The target was a SLAP domain-containing protein from Bacillaceae: MTLLFEEKWDRTIAPRDRQMFQTIYEQNPIEKGRLKFVPVRAAFNHQGCVLASVCILNGTEDWLLQDRLLYYKEKDDVVAKERFTHDLIIPSMTAVPWTFIYHPNSFIQPPSLHNWDISL

The starting binder was a nanobody, numbered here sequentially along its chain: EVQLVESGGGLVQPGGSLRLSCAASGRTSSIYTMAWFRQAPGQEREFVAGISRSGDSTLYADSVRGRFTNSRDNSKNTLYLQMNSLRAEDTAVYYCAATEQNFFSWEQLYLALIYWGQGTLVTVSS

Folding the sequences together gives this model.
């Protein structure tokens, strides 16, 4: 479980995050045939982008993050949508943390960062 | 929250040296990547140097490679930038920045730097 942006960057998960991902995995067993995005935390960056961190639970075949339209929702409202392509392959029956970054030009309404999720 | 405070800036002659420090406080155990950016008047912020959580991996902008050394001391929660052979074009406000996690591609580093310091001014002049 992990993904790197370059080999020279440290792959070590911070202790707080390791415990949190273990808890998510224990509370959300990977279900065969399902792809699930479990919210972890969201934040704004200096440009007003939403950084939405999730644990991706892949119960399907190997899943590629290539040309995927993903909706950032708060409660039942679509707040933003953006198409993602990154060098990420999630093997079947694997849980992988990932941060989706939504730019302000994708906002349909102002994000509050409360009661949010990500879906296809 | 994480707070970053830079220090060590000042006036130096071309060819001189300075050492910048960035003290991190707050929830510092959640910091992954730390980086230095700089901004000259009328310019956009540009990447200077990045360093991994462990301190074992570093990356430098081409313009500073061989002259600047980035390091961190996790026991003191402090990031350092040793700047040698300084040139007039190194004049800028230098910013310390940090991410909370490593779950993004390298090209997204700038967008992932959610903690920023106020900056410290370095002036290289005769």
């Amino acid at each position: 479980m992990t993904l790197l942006f370059e080999e020279k960057w440290d792959r070590t998960i911070a202790p707080r995050d390791r415990q949190m991902f273990q808890t998510i995995y224990e509370q959300n067993p990977i279900e065969k045939g399902r792809l699930k995005f479990v919210p972890v935390r969201a934040a704004f960056n200096h440009q007003g982008c939403v950084l939405a961190s999730v644990c991706i639970l892949n119960g399907t075949e190997d899943w590629l993050l290539q040309d995927r339209l993903l909706y950032y929702k708060e409660k039942d409202d679509v707040v933003a949508k953006e198409r993602f392509t990154h060098d990420l392959i999630i093997p079947s029956m694997t849980a992988v943390p990932w941060t989706f970054i939504y730019h302000p030009n994708s906002f349909i309404q102002p994000p509050s960062l409360h009661n949010w999720d990500i879906s296809l | 929250e994480v707070q970053l405070v830079e220090s060590g800036g000042g006036l130096v002659q071309p060819g001189g040296s300075l050492r910048l420090s960035c003290a991190a406080s707050g929830r510092t155990s959640s910091i992954y990547t730390m980086a230095w950016f700089r901004q000259a008047p009328g310019q956009e912020r540009e990447f200077v140097a990045g360093i991994s959580r462990s301190g074992d991996s570093t990356l430098y902008a081409d313009s500073v490679r061989g002259r600047f050394t980035n390091s961190r001391d996790n026991s003191k929660n402090t990031l350092y930038l040793q700047m040698n052979s300084l040139r007039a074009e190194d004049t800028a406000v230098y910013y310390c920045a940090a991410t909370e996690q490593n779950f993004f591609s390298w090209e997204q580093l700038y967008l992932a730097l959610i903690y920023w310091g106020q900056g410290t001014l370095v002036t290289v002049s005769s």

The site combined a helical stretch of the target, bearing W9, D17 and F21, with strands carrying R41, L51 and P97 to I101, and a loop presenting H46. The nanobody's CDR1 and CDR2 met the helical region, while CDR3 spanned the site. None of these binders was made or assayed, so all structures and effects on binding are predictions.

In the presence of L111->D, predicted binding appeared unaffected. This CDR3 residue kept its backbone hydrogen bond to target N45 and its packing against target I101, and the aspartate added a hydrogen bond to target H103. The cost of desolvating a carboxylate may have offset that gain. The starting design remained the current lead.

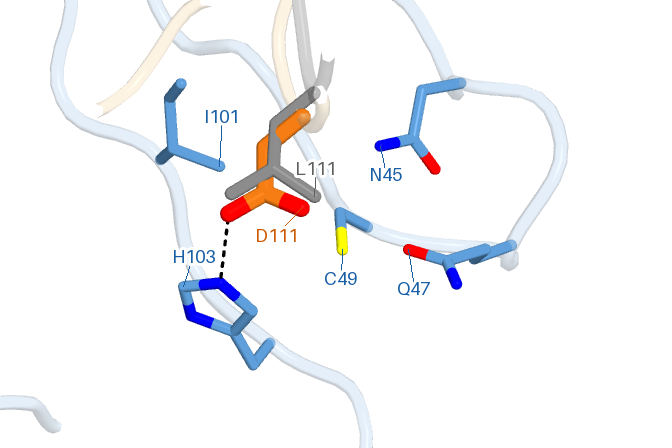
L111->D, with the old side chain in gray, the new in orange, and target residues including N45, I101 and H103 in blue. These views use one predicted model apiece and draw its polar contacts as dashes; the description keeps to bonds found in a majority of the models.

Consider F104->L. Relative to the current lead, computed affinity was sharply lowered. The CDR3 phenylalanine had only grazed target W98, yet the variant could not be placed reliably on the target. So slight a contact did not explain the loss.

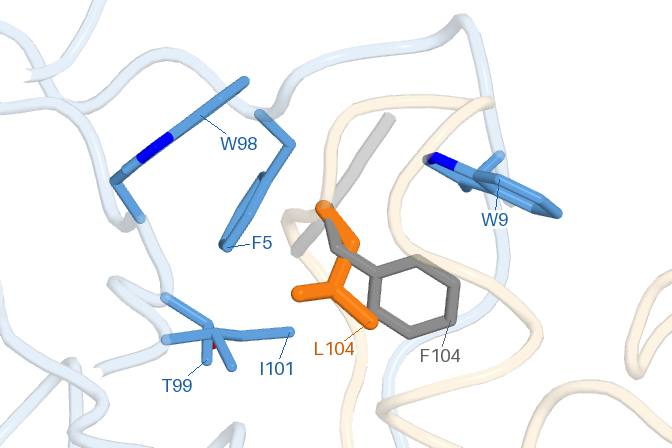
F104->L near target F5, W9 and W98.

F103->E was tried, and modelled binding dropped steeply. The phenylalanine had nestled among target I13, F21, P97 and W98, its backbone hydrogen-bonded to that of T99. No dependable pose emerged with glutamate, probably because this hydrophobic pocket could not accommodate a charge.

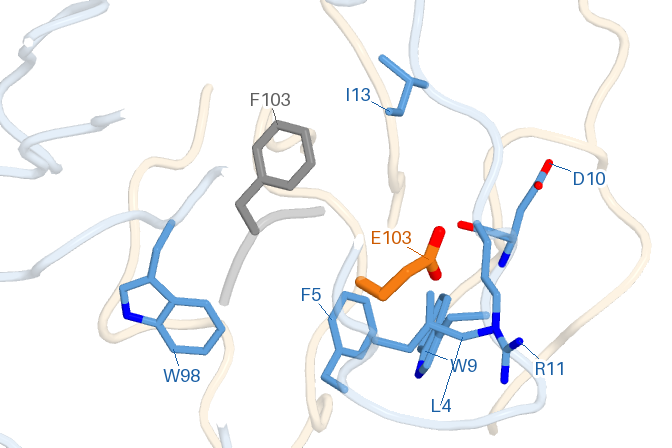
F103->E laid onto the earlier pose, near target F5, W9, I13 and W98.

With Y110->R present, predicted binding was essentially unchanged. The tyrosine had packed against target H46 and hydrogen-bonded to it, whereas arginine found no lasting partner, and binder L113 lost its backbone bond to the same histidine. These contacts seemed dispensable.

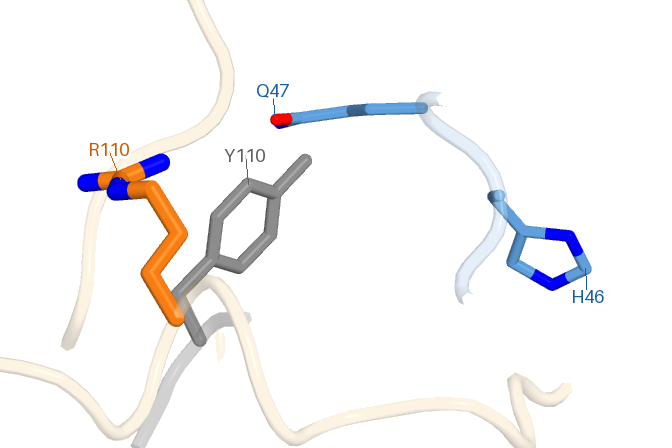
Y110->R beside target H46 and Q47.

Take S29->Y + S105->G. Computed affinity fell far below that of the current lead. Binder S29 had only brushed target A14, and binder S105 target H86 and W98, but the variant had no well-defined pose. Added bulk in CDR1 or added flexibility in CDR3 could have been responsible.

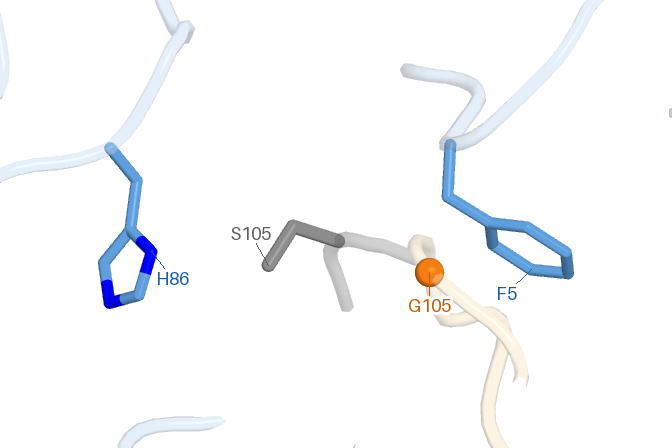
S105->G laid onto the earlier pose, near target F5 and H86.

When Y32->K was tried, modelled binding held steady. The CDR1 tyrosine had rested on target I13 and A14, with hydrogen bonds to the A14 backbone and D17. Lysine exchanged these for packing and a salt bridge with D17, apparently an even trade once neighbouring contacts had adjusted.

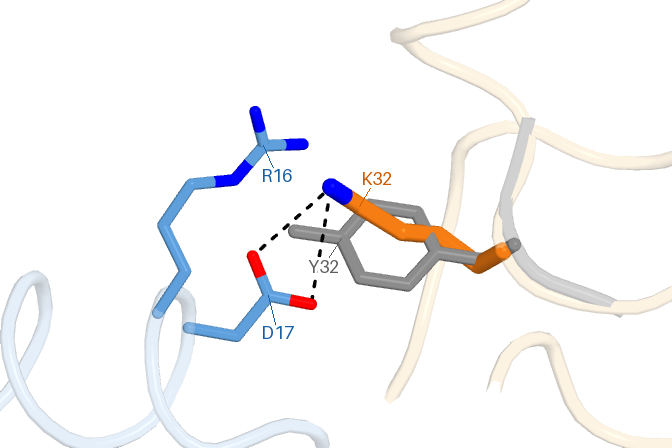
Y32->K near target R16 and D17, with the old binder laid onto the new pose.

In the presence of Q101->F, predicted binding appeared enhanced. The CDR3 glutamine had hydrogen-bonded to target R41 and S53; phenylalanine instead lay across target R41, A42, A43, L51, A52, S53 and T99. This strand surface, with its alanines and leucine, plausibly preferred a nonpolar cover. The pose shifted, drawing binder F103 away from part of its pocket, and the variant became the current lead.

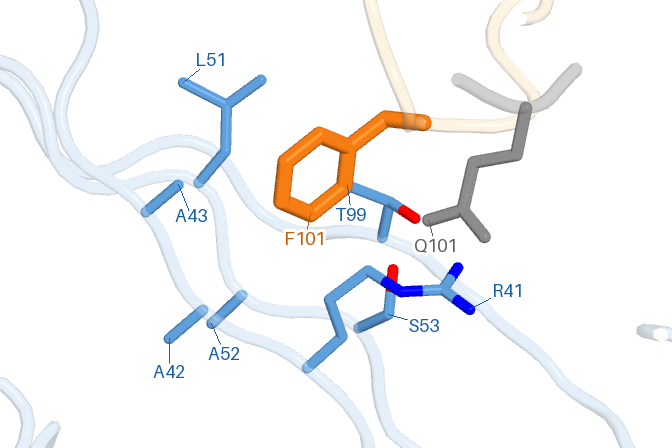
Q101->F against target R41 to A43, L51 to S53, and T99.

Consider N102->Y + L113->H. Computed affinity was neither clearly raised nor lowered. Binder N102 had touched target W9 and hydrogen-bonded to T12. In a shifted pose, tyrosine packed against target W9, I13 and D17, bonding to D17 and, through its backbone, to T99. Binder residue 113 made only marginal contact before and after, and the pair was not retained.

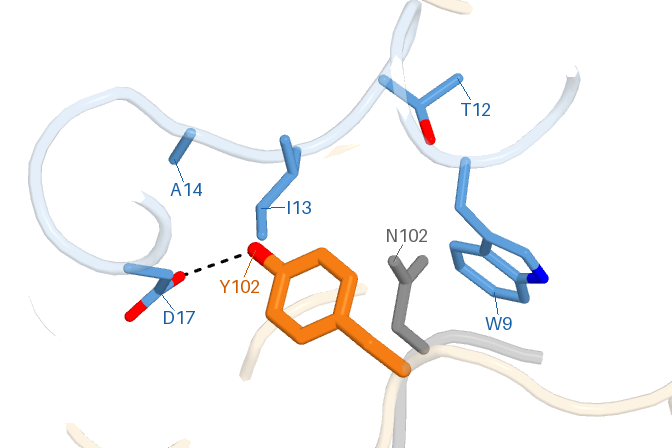
N102->Y among target W9, T12, I13 and D17.

F101->I + L111->T was tried, and modelled binding stayed level. Isoleucine covered only target L51 and T99, while threonine kept the backbone bond to target N45 and added packing against target C49 and I101 as the pose moved. Either a smaller hydrophobe sufficed at binder position 101, or gains elsewhere compensated.

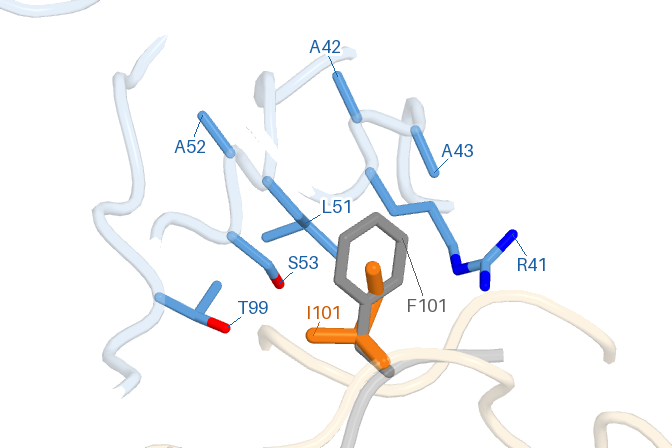
F101->I against target R41, L51, S53 and T99.

With Y32->V present, predicted binding appeared diminished. Valine lost the tyrosine's hydrogen bonds to target A14 and D17 and scarcely reached the surface. Since lysine had been tolerated, this position seemed to need a side chain long and polar enough to engage D17.

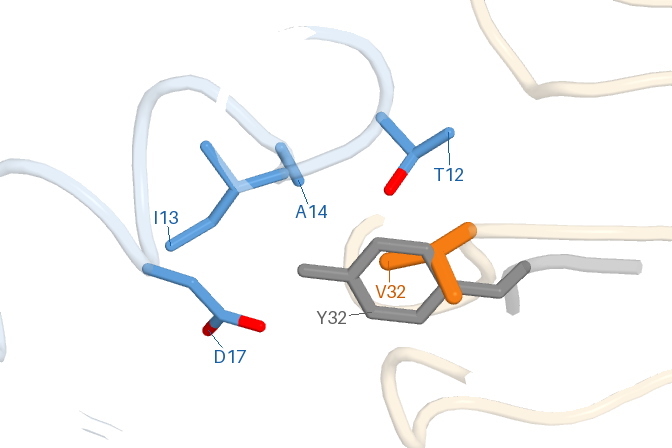
Y32->V near target T12, I13, A14 and D17.

Take F101->S + A112->E. Computed affinity was greatly lowered, and no reliable pose was found. Serine removed the ring covering the target's strands, while glutamate put a charge where alanine had lightly touched target L51. Either could have disrupted this nonpolar contact.

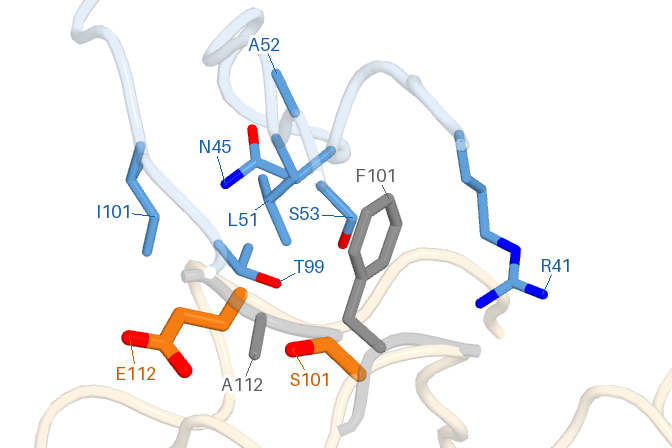
F101->S + A112->E laid onto the earlier pose, near target R41, N45, L51 and I101.

L111->D was tried again, now alongside binder F101, and modelled binding rose. In the current lead, leucine had offered only its backbone bond to target N45. Aspartate kept this, packed against target I101 and hydrogen-bonded to target H103, while a shift in pose brought CDR2 against target D10. The substitution's value evidently depended on its surroundings, perhaps because the leucine now had no packing to give up. This variant became the current lead.

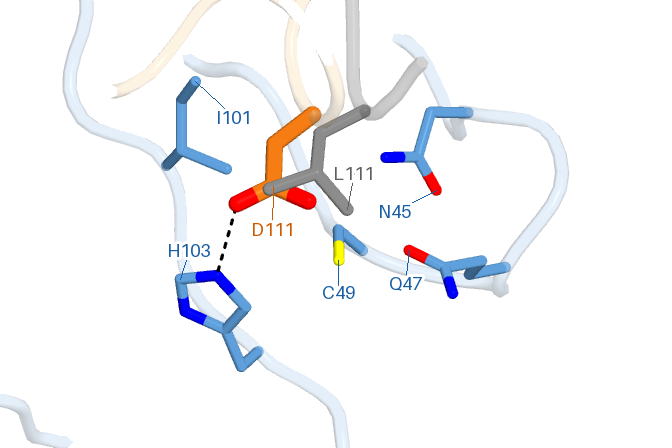
L111->D near target N45, C49, I101 and H103.

In the presence of L113->Q, predicted binding appeared severely diminished, with no trustworthy pose. The leucine had bonded to target H46 through its backbone, as glutamine also could, and histidine had earlier been tolerated here within a pair. The contacts left this result unexplained.

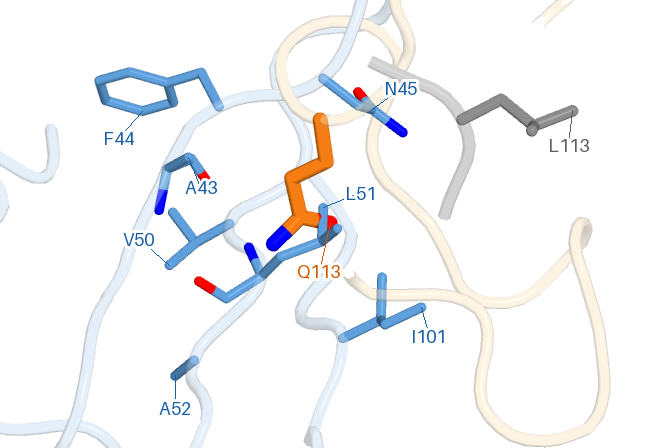
L113->Q laid onto the earlier pose, near target A43, F44, N45 and L51.

Consider S52->N + N102->F. Relative to the current lead, computed affinity was raised. Binder residue 102 gave up a hydrogen bond to the target's D10 backbone, kept its own backbone bond to T99, and set its new ring among target W9, D17, F21 and R41. In CDR2, asparagine lost the serine's contact with target D10 and only skimmed R11 and T12. Aromatic packing was a plausible cause, but neither substitution was examined alone, and the earlier pair containing binder Y102 had brought no gain. Both were carried forward.

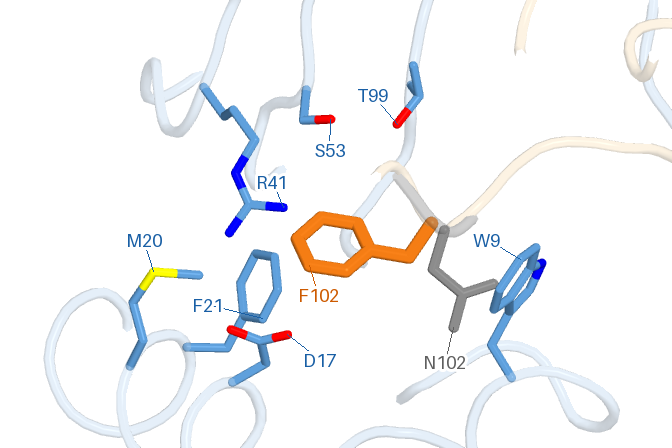
N102->F among target W9, D17, F21 and R41.

R53->K + F103->L was tried, and modelled binding dropped sharply. The CDR2 arginine had packed against target T12 and A14 and bonded to the T12 backbone, whereas lysine hardly met either. Leucine stayed in the hydrophobic pocket but no longer reached target F5 or I13. Both substitutions were conservative, yet each shed contacts, and their effects could not be separated.

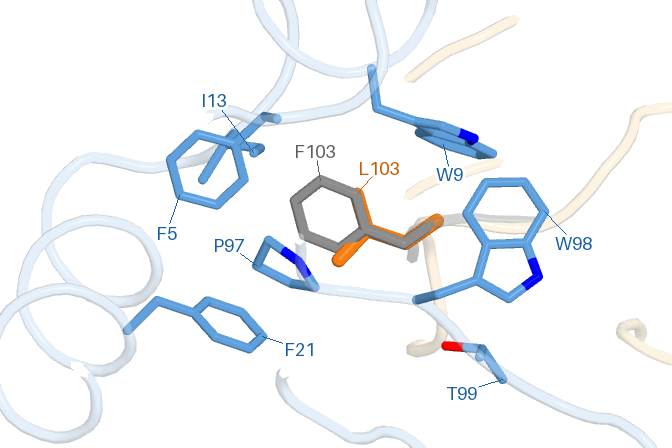
F103->L among target F5, W9, I13, F21, P97 and W98.

The best design, predicted to bind far better than the start, carried S52->N + Q101->F + N102->F + L111->D: EVQLVESGGGLVQPGGSLRLSCAASGRTSSIYTMAWFRQAPGQEREFVAGINRSGDSTLYADSVRGRFTNSRDNSKNTLYLQMNSLRAEDTAVYYCAATEFFFFSWEQLYDALIYWGQGTLVTVSS

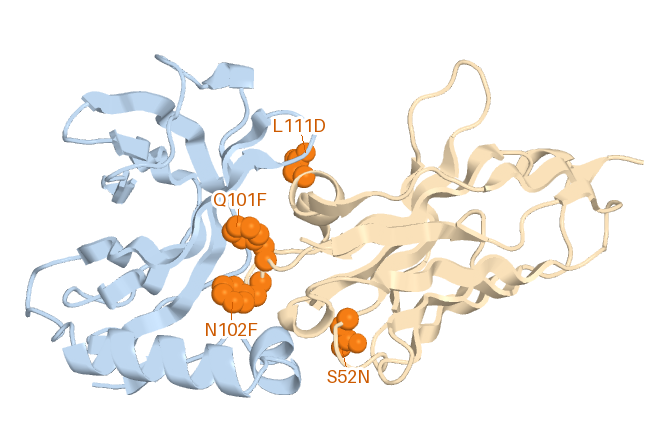
The final complex, with the target in pale blue, the binder in pale orange, and side chains differing from the start as orange spheres.

The predictions favored a binder with a hydrophobic CDR3 core: a sizeable nonpolar side chain at 101 over target L51, phenylalanine at 102 (seen only together with binder N52) against target W9 and F21, and phenylalanine at 103 filling the pocket beside target P97 and W98. Around this core they favored a long polar side chain at binder position 32 to reach target D17 and, once binder F101 was present, aspartate at 111 facing target H103. Binder R53, F104 and L113 were best preserved, while Y110 tolerated arginine. They argued against a charge at 103 or a short side chain at 32 and, on the evidence of pairs alone, against serine at 101 with glutamate at 112, or tyrosine at 29 with glycine at 105.